The target was non-specific lipid-transfer protein-like 1 from Caenorhabditis elegans.

Target sequence: MAFKSDVIFEEIKERIATDKEMVKKVGTSFRMTIAGADGKTKVWTIDAKSDTPYVGDDSSRPVEIEINIKDSDFIAIAAGKMKPDQAFMQGKMKLKGNIAKAMKLRTILDPKMLKAKL

Starting nanobody binder, numbered sequentially along its chain: EVQLVESGGGLVQPGGSLTLSCAASGFTSPSPIVAWYRQAPGKKRELVAGISLDGSTTYMDSVKGRFTISRDNAKNSVYLQMNSLRAEDTAVYYCARAERDEDTGEYYFHWGQGTLVTVSS

Predicted structure:
């Protein structure tokens, strides 16, 4: 079963390769575990901290922030329907690591930068 | 011996006001997020308002403009000013404080006991 968030992660991959200002602004690294409607999960790594920025499935890379979230809730954040801190307060996003750094998700998931894929 | 103590609940007429207080003690550091939740009979607990350590706030839509959350870090306290109260605001209100589990690194909420707010003629 395909995850709807896959297109969002592919766009983030393109941006991390071409937008050095976004990489600087984010300045941290995430492991995103996305839960599908059928209970299956997919794991993405976003590394905007190291000298070699990366988005992909390499789970061996160390990260500062671990996030667990449903595919549908991730899409709601990317669409601008829900803020990341609201998602945390409502129990929709589980978080390991520094909360302030985790909120850099707002920069990565800016709806204005992602509109073409939603 | 960590404690969250809510106060300020009670019976109030529609259109009235109440101030809820949440005093924290025994915690070693300020929480990055403190929030008020409520649970009406037969309903799931829902977020009402949250405030971060830097003062940023979040409100549910139905309380925007009527409720104000504030934080006094020196007193380790969080407040919820509730104005223009309606019957639908009747619920047990809970203070919750985000804490980090030292073993797992995951954040969880530590909950208070709740204070009852009844809005009735």
């Amino acid at each position: 079963m395909a995850f709807k968030s896959d297109v969002i992660f592919e766009e983030i991959k393109e941006r991390i390769a071409t937008d050095k200002e976004m990489v600087k602004k984010v300045g941290t690294s995430f492991r995103m575990t996305i839960a599908g409607a059928d209970g299956k999960t997919k794991v993405w790594t976003i590394d905007a901290k190291s000298d070699t920025p990366y988005v992909g499935d390499d789970s061996s890379r160390p990260v500062e922030i671990e996030i667990n979230i449903k595919d549908s809730d991730f899409i709601a954040i990317a669409a601008g329907k829900m803020k990341p801190d609201q998602a945390f307060m409502q129990g929709k996003m589980k978080l390991k690591g520094n909360i302030a750094k985790a909120m850099k998700l707002r920069t990565i998931l800016d709806p204005k930068m992602l509109k073409a894929k939603l | 011996e960590v404690q969250l103590v809510e106060s300020g609940g009670g019976l109030v007429q529609p259109g009235g006001s109440l101030t809820l207080s949440c005093a924290a003690s025994g915690f070693t550091s300020p929480s990055p997020i403190v929030a008020w939740y409520r649970q009406a009979p037969g309903k799931k607990r829902e977020l009402v308002a949250g405030i971060s350590l830097d003062g940023s706030t979040t409100y549910m839509d139905s309380v925007k403009g009527r409720f104000t959350i504030s934080r006094d870090n020196a007193k380790n306290s969080v407040y919820l000013q509730m104005n223009s109260l309606r019957a639908e605001d009747t619920a047990v209100y809970y203070c919750a404080r985000a804490e980090r589990d030292e073993d797992t690194g995951e954040y969880y909420f530590h909950w208070g006991q709740g204070t009852l707010v009844t809005v009735s003629s």

The structures and binding outcomes described here were all predicted by computation, not measured.

The first round tried Glu106Asp in the binder's CDR3 loop, where the glutamate rested against target Lys96. According to the structural model, the swap decreased binding, and the starting sequence remained the working design. Aspartate still touched Lys96, and hydrogen bonds appeared elsewhere, so the contacts did not explain why the shorter acid fared worse.

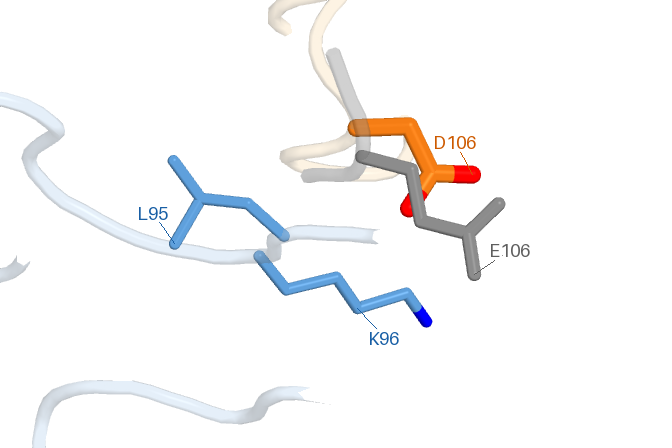
Glu106Asp beside target Leu95 and Lys96, with the old side chain in gray, the new one in orange and target residues in blue. Dashes in these pictures mark polar contacts in a single prediction; the text counts only contacts that most of the models share.

The second round paired Ile33Lys with Thr57Glu. Ile33, in CDR1, lay against target Phe88, Met89 and Ile99, while Thr57, in CDR2, only grazed target Lys83. The computed outcome was strongly negative for binding, and both swaps were dropped. The binder could no longer be placed reliably on the target. Burying a charge among nonpolar side chains was a plausible cause, though neither swap was tested alone.

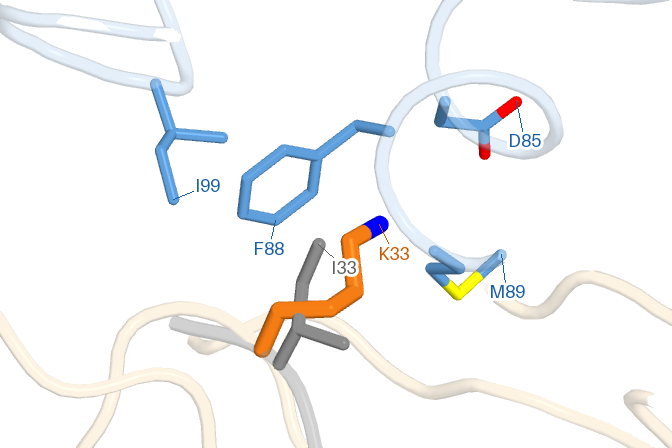
Ile33Lys with target Asp85, Phe88, Met89 and Ile99.

Thr58Tyr altered a CDR2 residue that touched target Gln86. With this swap, the binder was predicted to hold the target slightly more firmly, and Tyr58 entered the working design. The tyrosine kept the same partner, and its flat ring may have offered the glutamine a broader surface to lie against.

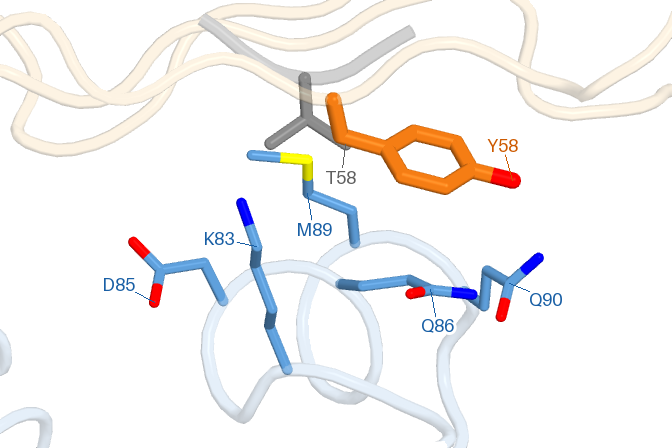
Thr58Tyr with target Lys83, Asp85, Gln86, Met89 and Gln90.

Gly50Tyr replaced a CDR2 glycine that made only glancing contact with target Met89. The modeled complex suggested looser binding, so glycine stayed. The tyrosine pressed against target Asp85, Gln86 and Met89 and hydrogen-bonded to Asp85 and the Gln86 backbone. However, binder Leu47, Ser52 and Ala98 lost interactions with target Met89, Asp85 and Phe88, respectively. The ring probably made room for itself at its neighbors' expense.

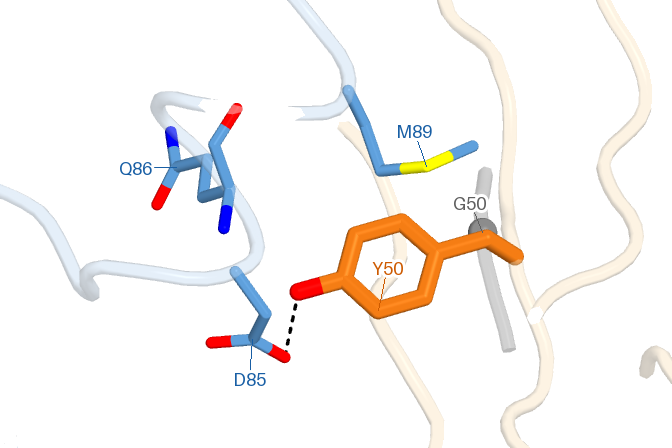
Gly50Tyr with target Asp85, Gln86 and Met89.

Pro32Phe changed a CDR1 proline that leaned on target Ile99. For predicted binding the swap was detrimental, and it was discarded. Phenylalanine found no lasting partner. Binder Leu53 gained contact with target Ile99 and Ala100, while binder Ser52 traded its hydrogen bond to target Asp85 for simple packing. That lost bond, or the burden of an unused ring, may have accounted for the decline.

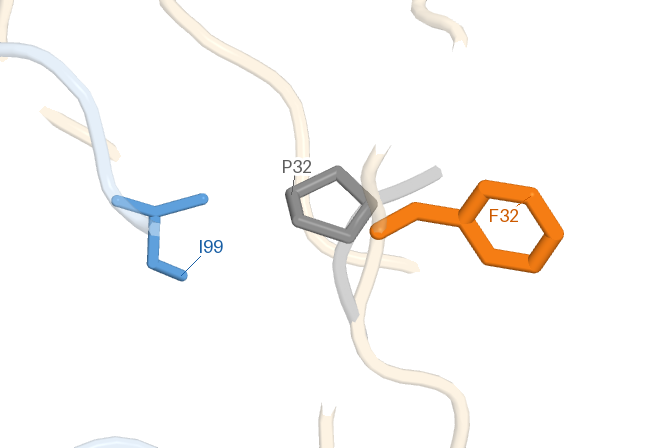
Pro32Phe with target Ile99.

Ile33Val trimmed the binder side chain that met target Phe88, Met89 and Ile99. According to the structural model, binding was essentially unaffected, and isoleucine was retained. Valine no longer reached Ile99, and binder Ser52 lost its hydrogen bond to target Asp85. A smaller nonpolar residue apparently sufficed as long as it still covered Phe88 and Met89.

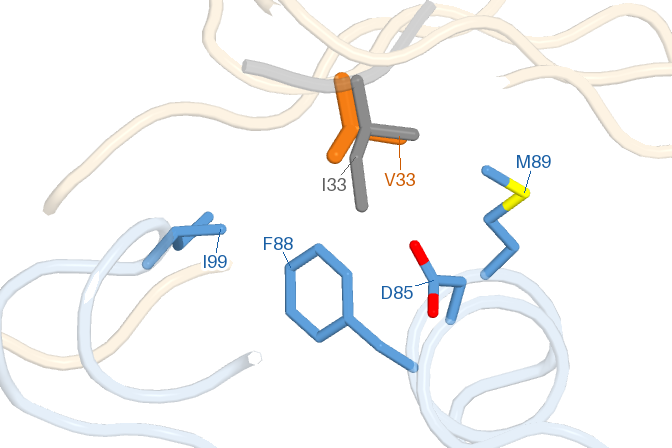
Ile33Val with target Asp85, Phe88, Met89 and Ile99.

The seventh round combined Pro32Ser, at the proline touching target Ile99, with Ile51Met, at a CDR2 residue that skimmed target Met89. Against the working design, the computed outcome was slightly positive, and both swaps were adopted. Ser32 had no stable target contact, and Met51 remained marginal. Binder Leu53 again met target Ile99 and Ala100, but this time binder Ser52 packed against target Asp85 without giving up its hydrogen bond. That difference from Pro32Phe may have mattered, although the gain could not be assigned to either swap.

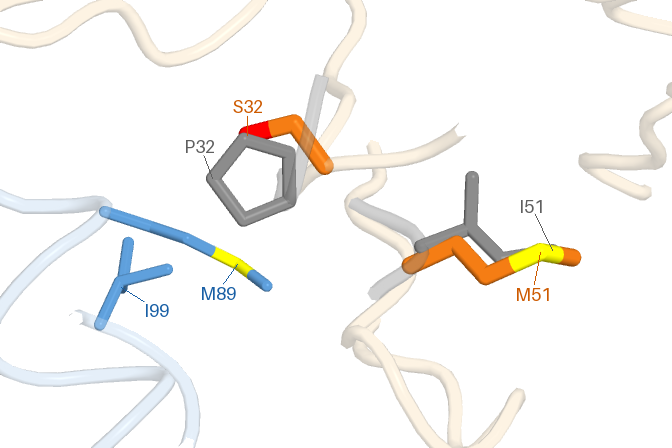
Pro32Ser and Ile51Met with target Met89 and Ile99.

Tyr58His exchanged the ring lying on target Gln86 for a smaller, more polar one. With histidine, the modeled binder held the target less firmly, and tyrosine stayed. His58 left Gln86, touching target Lys83 and Met89 and hydrogen-bonding to target Asp85 instead. These new interactions seemed a poor substitute for the fit between tyrosine and glutamine.

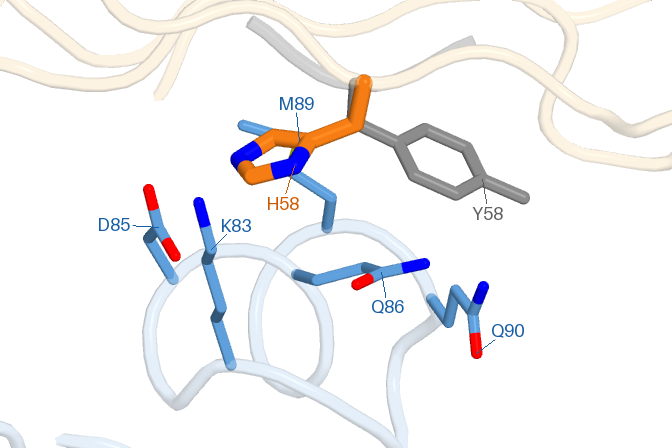
Tyr58His with target Lys83, Asp85, Gln86, Met89 and Gln90.

Glu106Tyr revisited the CDR3 glutamate, which by now only brushed target Lys94, Leu95 and Lys96. The modeled complex suggested that the swap tightened binding, and it was carried forward. Tyrosine lay along that whole stretch of strand, and neighboring binder Tyr107 gained a hydrogen bond to the backbone of target Gly97. Lysines carry long hydrocarbon stems beneath their charges, and in this design a ring may have used that surface better than an acid did.

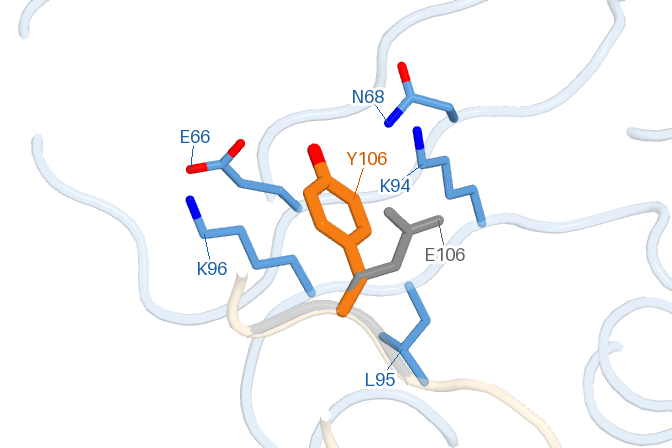
Glu106Tyr with target Glu66, Asn68, Lys94, Leu95 and Lys96.

Tyr58Gln put a flexible amide in place of the ring against target Gln86. The swap was detrimental to computed binding and was set aside. Glutamine touched target Gln86 and Met89, but binder Leu47 came away from target Met89 and Gln90, and the backbone hydrogen bond between binder Gly105 and target Gly97 disappeared. Although CDR3 gained other hydrogen bonds, the result suggested that tyrosine helped seat the wider interface.

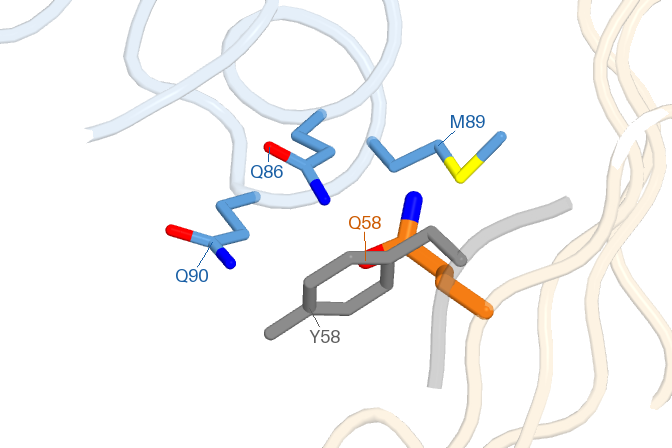
Tyr58Gln with target Gln86, Met89 and Gln90.

Tyr107Asn changed a CDR3 residue that contacted target Phe88, Leu95, Asn98 and Ile99. It also paired backbone to backbone with Leu95 and hydrogen-bonded to the target main chain at Gly97 and Ile99. According to the structural model, the swap increased binding, and it joined the working design. Asparagine preserved the pairing and the contacts with Phe88 and Ile99, and it hydrogen-bonded to the main chain at Leu95 and Gly97. Binder Arg100 also settled against Gly97. A compact amide probably suited this exposed backbone better than a bulky ring.

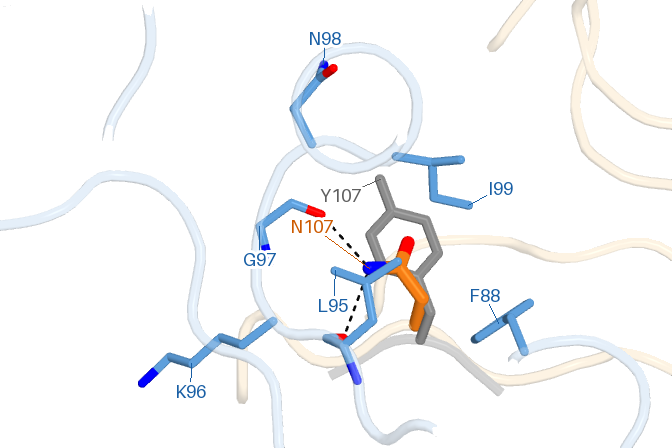
Tyr107Asn with target Phe88, Leu95, Lys96, Gly97, Asn98 and Ile99.

Ser52Leu replaced the CDR2 serine that touched and hydrogen-bonded to target Asp85. The computed outcome was flat for binding, so serine remained. Leucine lay against target Lys83, Asp85 and Met89, and the backbone of binder Leu53 took up a hydrogen bond to Asp85. Meanwhile, binder Ile33 lost target Ile99, and binder Ser56 lost its bond to target Arg106. The gains and losses appeared to cancel.

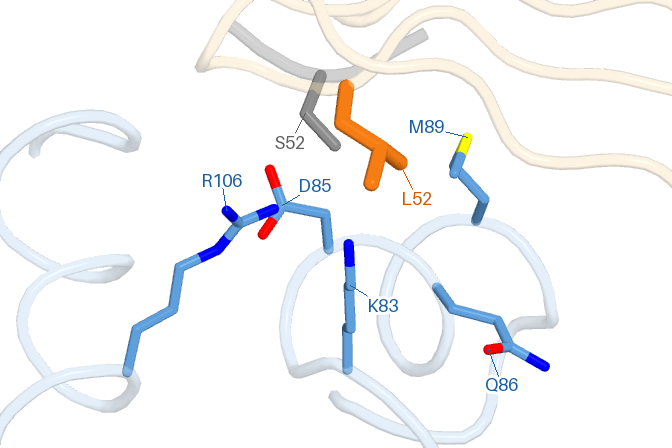
Ser52Leu with target Lys83, Asp85, Gln86, Met89 and Arg106.

Gly105Gln added a side chain where the CDR3 backbone hydrogen-bonded to that of target Gly97. The binder was predicted to hold the target about as firmly as before, and glycine was kept. The bond survived and glutamine reached target Lys96, while contact with target Ile99 passed from binder Leu53 to Ser32. Position 105 seemed to contribute chiefly through its main chain.

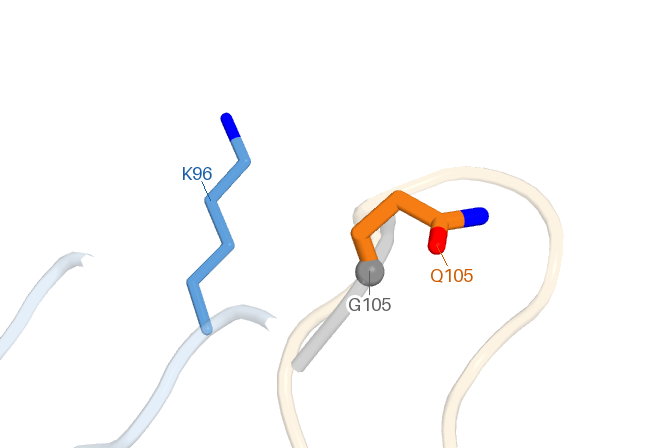
Gly105Gln with target Lys96.

Tyr106Ile substituted a branched aliphatic group for the ring spanning target Lys94, Leu95 and Lys96. The modeled complex suggested no real change in binding, and tyrosine stayed. Isoleucine touched only Lys96, but binder Asn107 gained packing against Leu95, perhaps in compensation. With Asn107 present, an aromatic ring at 106 did not appear essential.

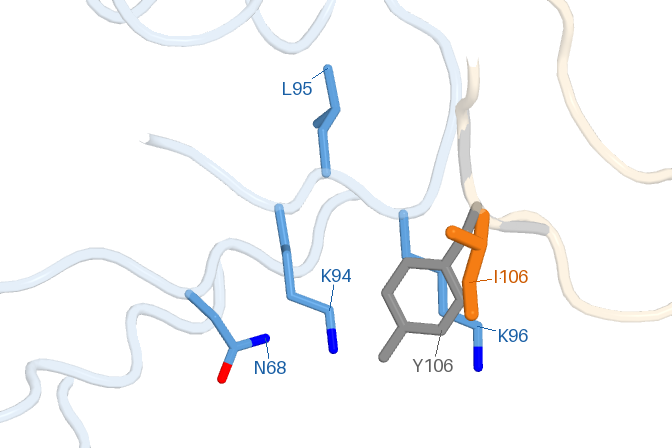
Tyr106Ile with target Asn68, Lys94, Leu95 and Lys96.

The fifteenth round joined Gly105Gln to Tyr106Glu, altering both the glycine bonded to target Gly97 and the tyrosine along target Lys94 to Lys96. For predicted binding the pair was neutral, and it was not adopted. Gln105 kept the backbone bond, Glu106 touched Lys96, and binder Asn107 again packed against target Leu95, while CDR2 shed some contacts. Since glutamate had earlier been inferior to tyrosine, the value of position 106 probably depended on its neighbors, now Gln105 and Asn107.

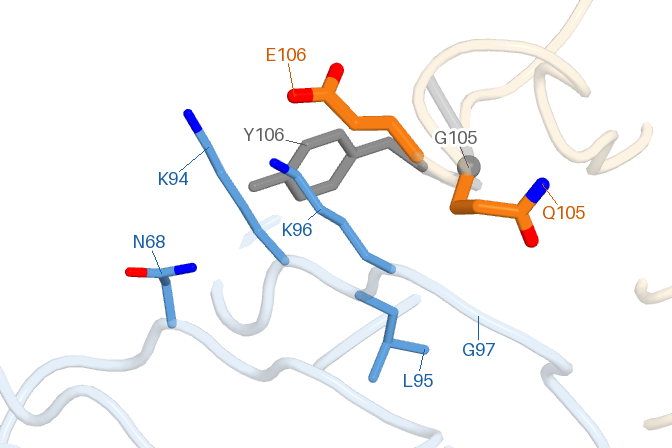
Gly105Gln and Tyr106Glu with target Asn68, Lys94, Leu95, Lys96 and Gly97.

Arg100Glu and Phe109Trp came together in CDR3, where the arginine touched target Gly97 and the phenylalanine met target Phe88 and Met89. According to the structural model, the pair decreased binding, and both were rejected. The new residues kept the same partners, but binder Ile33 shifted from target Phe88 toward Asp85 and Met103. Binder Leu47 also lost target Gln90, and binder Ser52 lost its bond to Asp85. The larger ring may have crowded the nonpolar patch, though the charge reversal could equally have contributed.

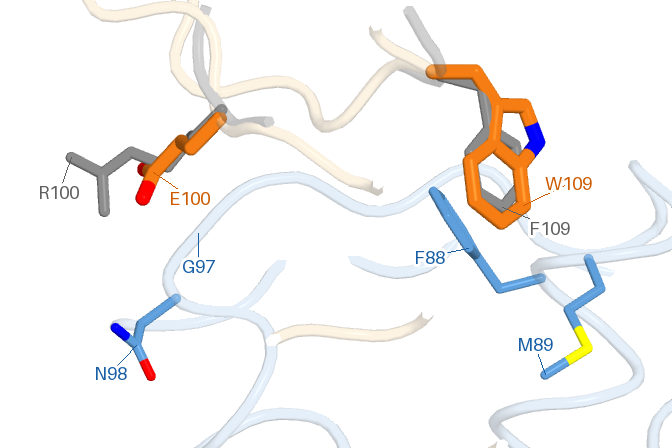
Arg100Glu and Phe109Trp with target Phe88, Met89, Gly97 and Asn98.

The next round combined Asp54Gly with Phe109Met. Asp54, in CDR2, formed a salt bridge with target Arg106, and Phe109 sat against target Phe88 and Met89. The computed outcome was positive for binding, and both swaps entered the working design. Gly54 made no persistent contact, and Met109 retained only Phe88. CDR2 rearranged its hold: Ser52 and Leu53 gave up packing contacts, while Ser56 hydrogen-bonded to target Asp85 and the Thr57 backbone to target Lys83. Glycine may have let the loop resettle, or pliable methionine may have fitted better, but their effects were not separated.

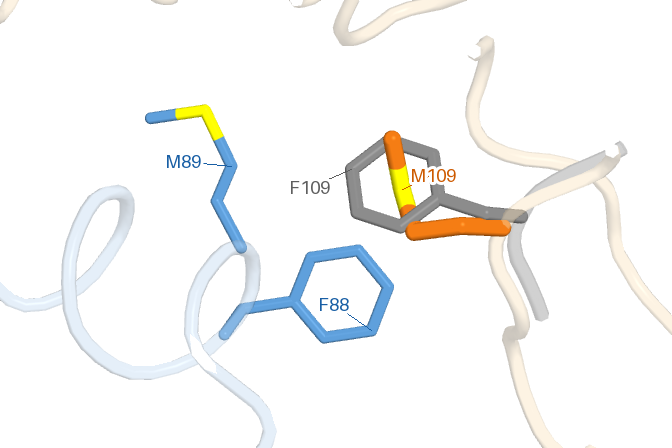
Phe109Met with target Phe88 and Met89.

Asn107Phe was tried with Tyr108Ile. The asparagine touched target Phe88 and Ile99 and bonded to the target backbone at Leu95 and Gly97, whereas binder Tyr108 scarcely reached Phe88. With these swaps, the modeled binder held the target far less firmly, and neither was kept. Phe107 packed broadly and maintained the backbone pairing with Leu95, but it could not make the amide's hydrogen bonds. Ile108 stayed peripheral, and the recently gained CDR2 bonds to target Asp85 and Lys83 vanished. Loss of the amide was a likely cause, consistent with Tyr107Asn, although Tyr108Ile could not be excluded.

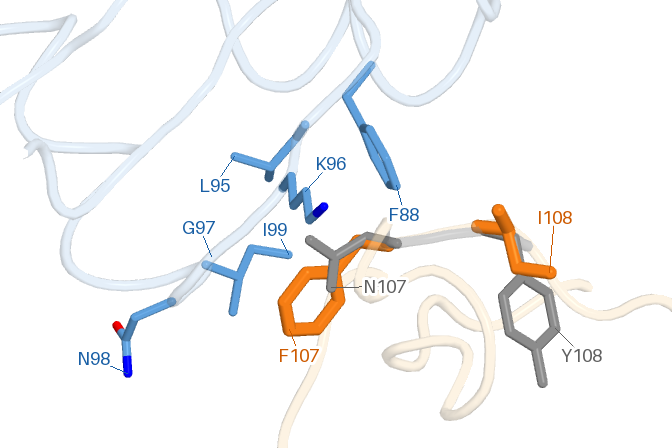
Asn107Phe and Tyr108Ile with target Phe88, Leu95, Lys96, Gly97, Asn98 and Ile99.

Tyr58Thr and Thr104Gln changed the ring on target Gln86 and a CDR3 threonine at the fringe of target Lys96. The modeled complex suggested that the pair loosened binding, and the working design stood. Thr58 touched target Gln86 and Met89 and hydrogen-bonded to Gln86, while the Gln104 backbone bonded to Lys96. Binder Ser56 switched from target Asp85 to Arg106, and binder Tyr106 lost target Leu95. The result fitted the earlier preference for tyrosine at 58, without ruling out a cost from Gln104.

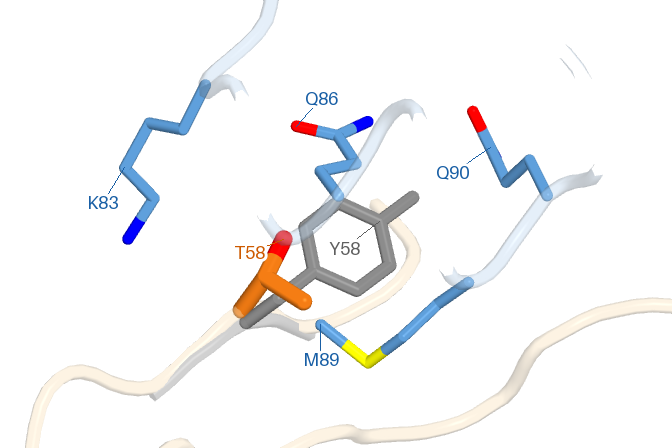
Tyr58Thr with target Lys83, Gln86, Met89 and Gln90.

The best design overall carried Pro32Ser, Ile51Met, Asp54Gly, Thr58Tyr, Glu106Tyr, Tyr107Asn and Phe109Met. Its predicted binding was far better than that of the starting nanobody, and its interface was modeled with confidence.

Final sequence: EVQLVESGGGLVQPGGSLTLSCAASGFTSPSSIVAWYRQAPGKKRELVAGMSLGGSTYYMDSVKGRFTISRDNAKNSVYLQMNSLRAEDTAVYYCARAERDEDTGYNYMHWGQGTLVTVSS

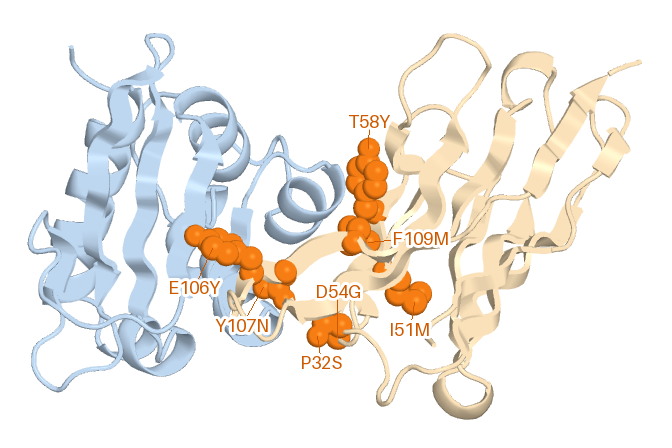
The whole final complex, with the target in pale blue, the binder in pale orange and the side chains that differ from the start as orange spheres.

The predictions favored a binder that covered target Phe88, Met89 and Ile99 with nonpolar side chains of modest size. Binder Ile33, Leu47, Ala98 and Met109 supplied that cover, with valine tolerated at 33, while framework Tyr37 hydrogen-bonded to the Met89 backbone. Alongside this patch, the predictions favored a CDR3 that engaged the target main chain at Leu95 and Gly97, through the backbones of positions 105 and 107 and a small amide at 107. Binder position 106 lay against target Lys96, where tyrosine helped at first but later proved replaceable. In CDR2, tyrosine was the best residue tried at 58, facing target Gln86, and polar groups at 56 and 57 met target Asp85 and Lys83.

The predictions disfavored large rings at binder positions 32 and 50, smaller polar residues at 58, and aspartate at 106. Lysine at 33, phenylalanine at 107 and tryptophan at 109 also looked worth avoiding, though only on the evidence of paired swaps. Added contacts alone were a poor guide to predicted binding, which tended to favor side chains that left the nonpolar patch covered and the backbone hydrogen bonds intact.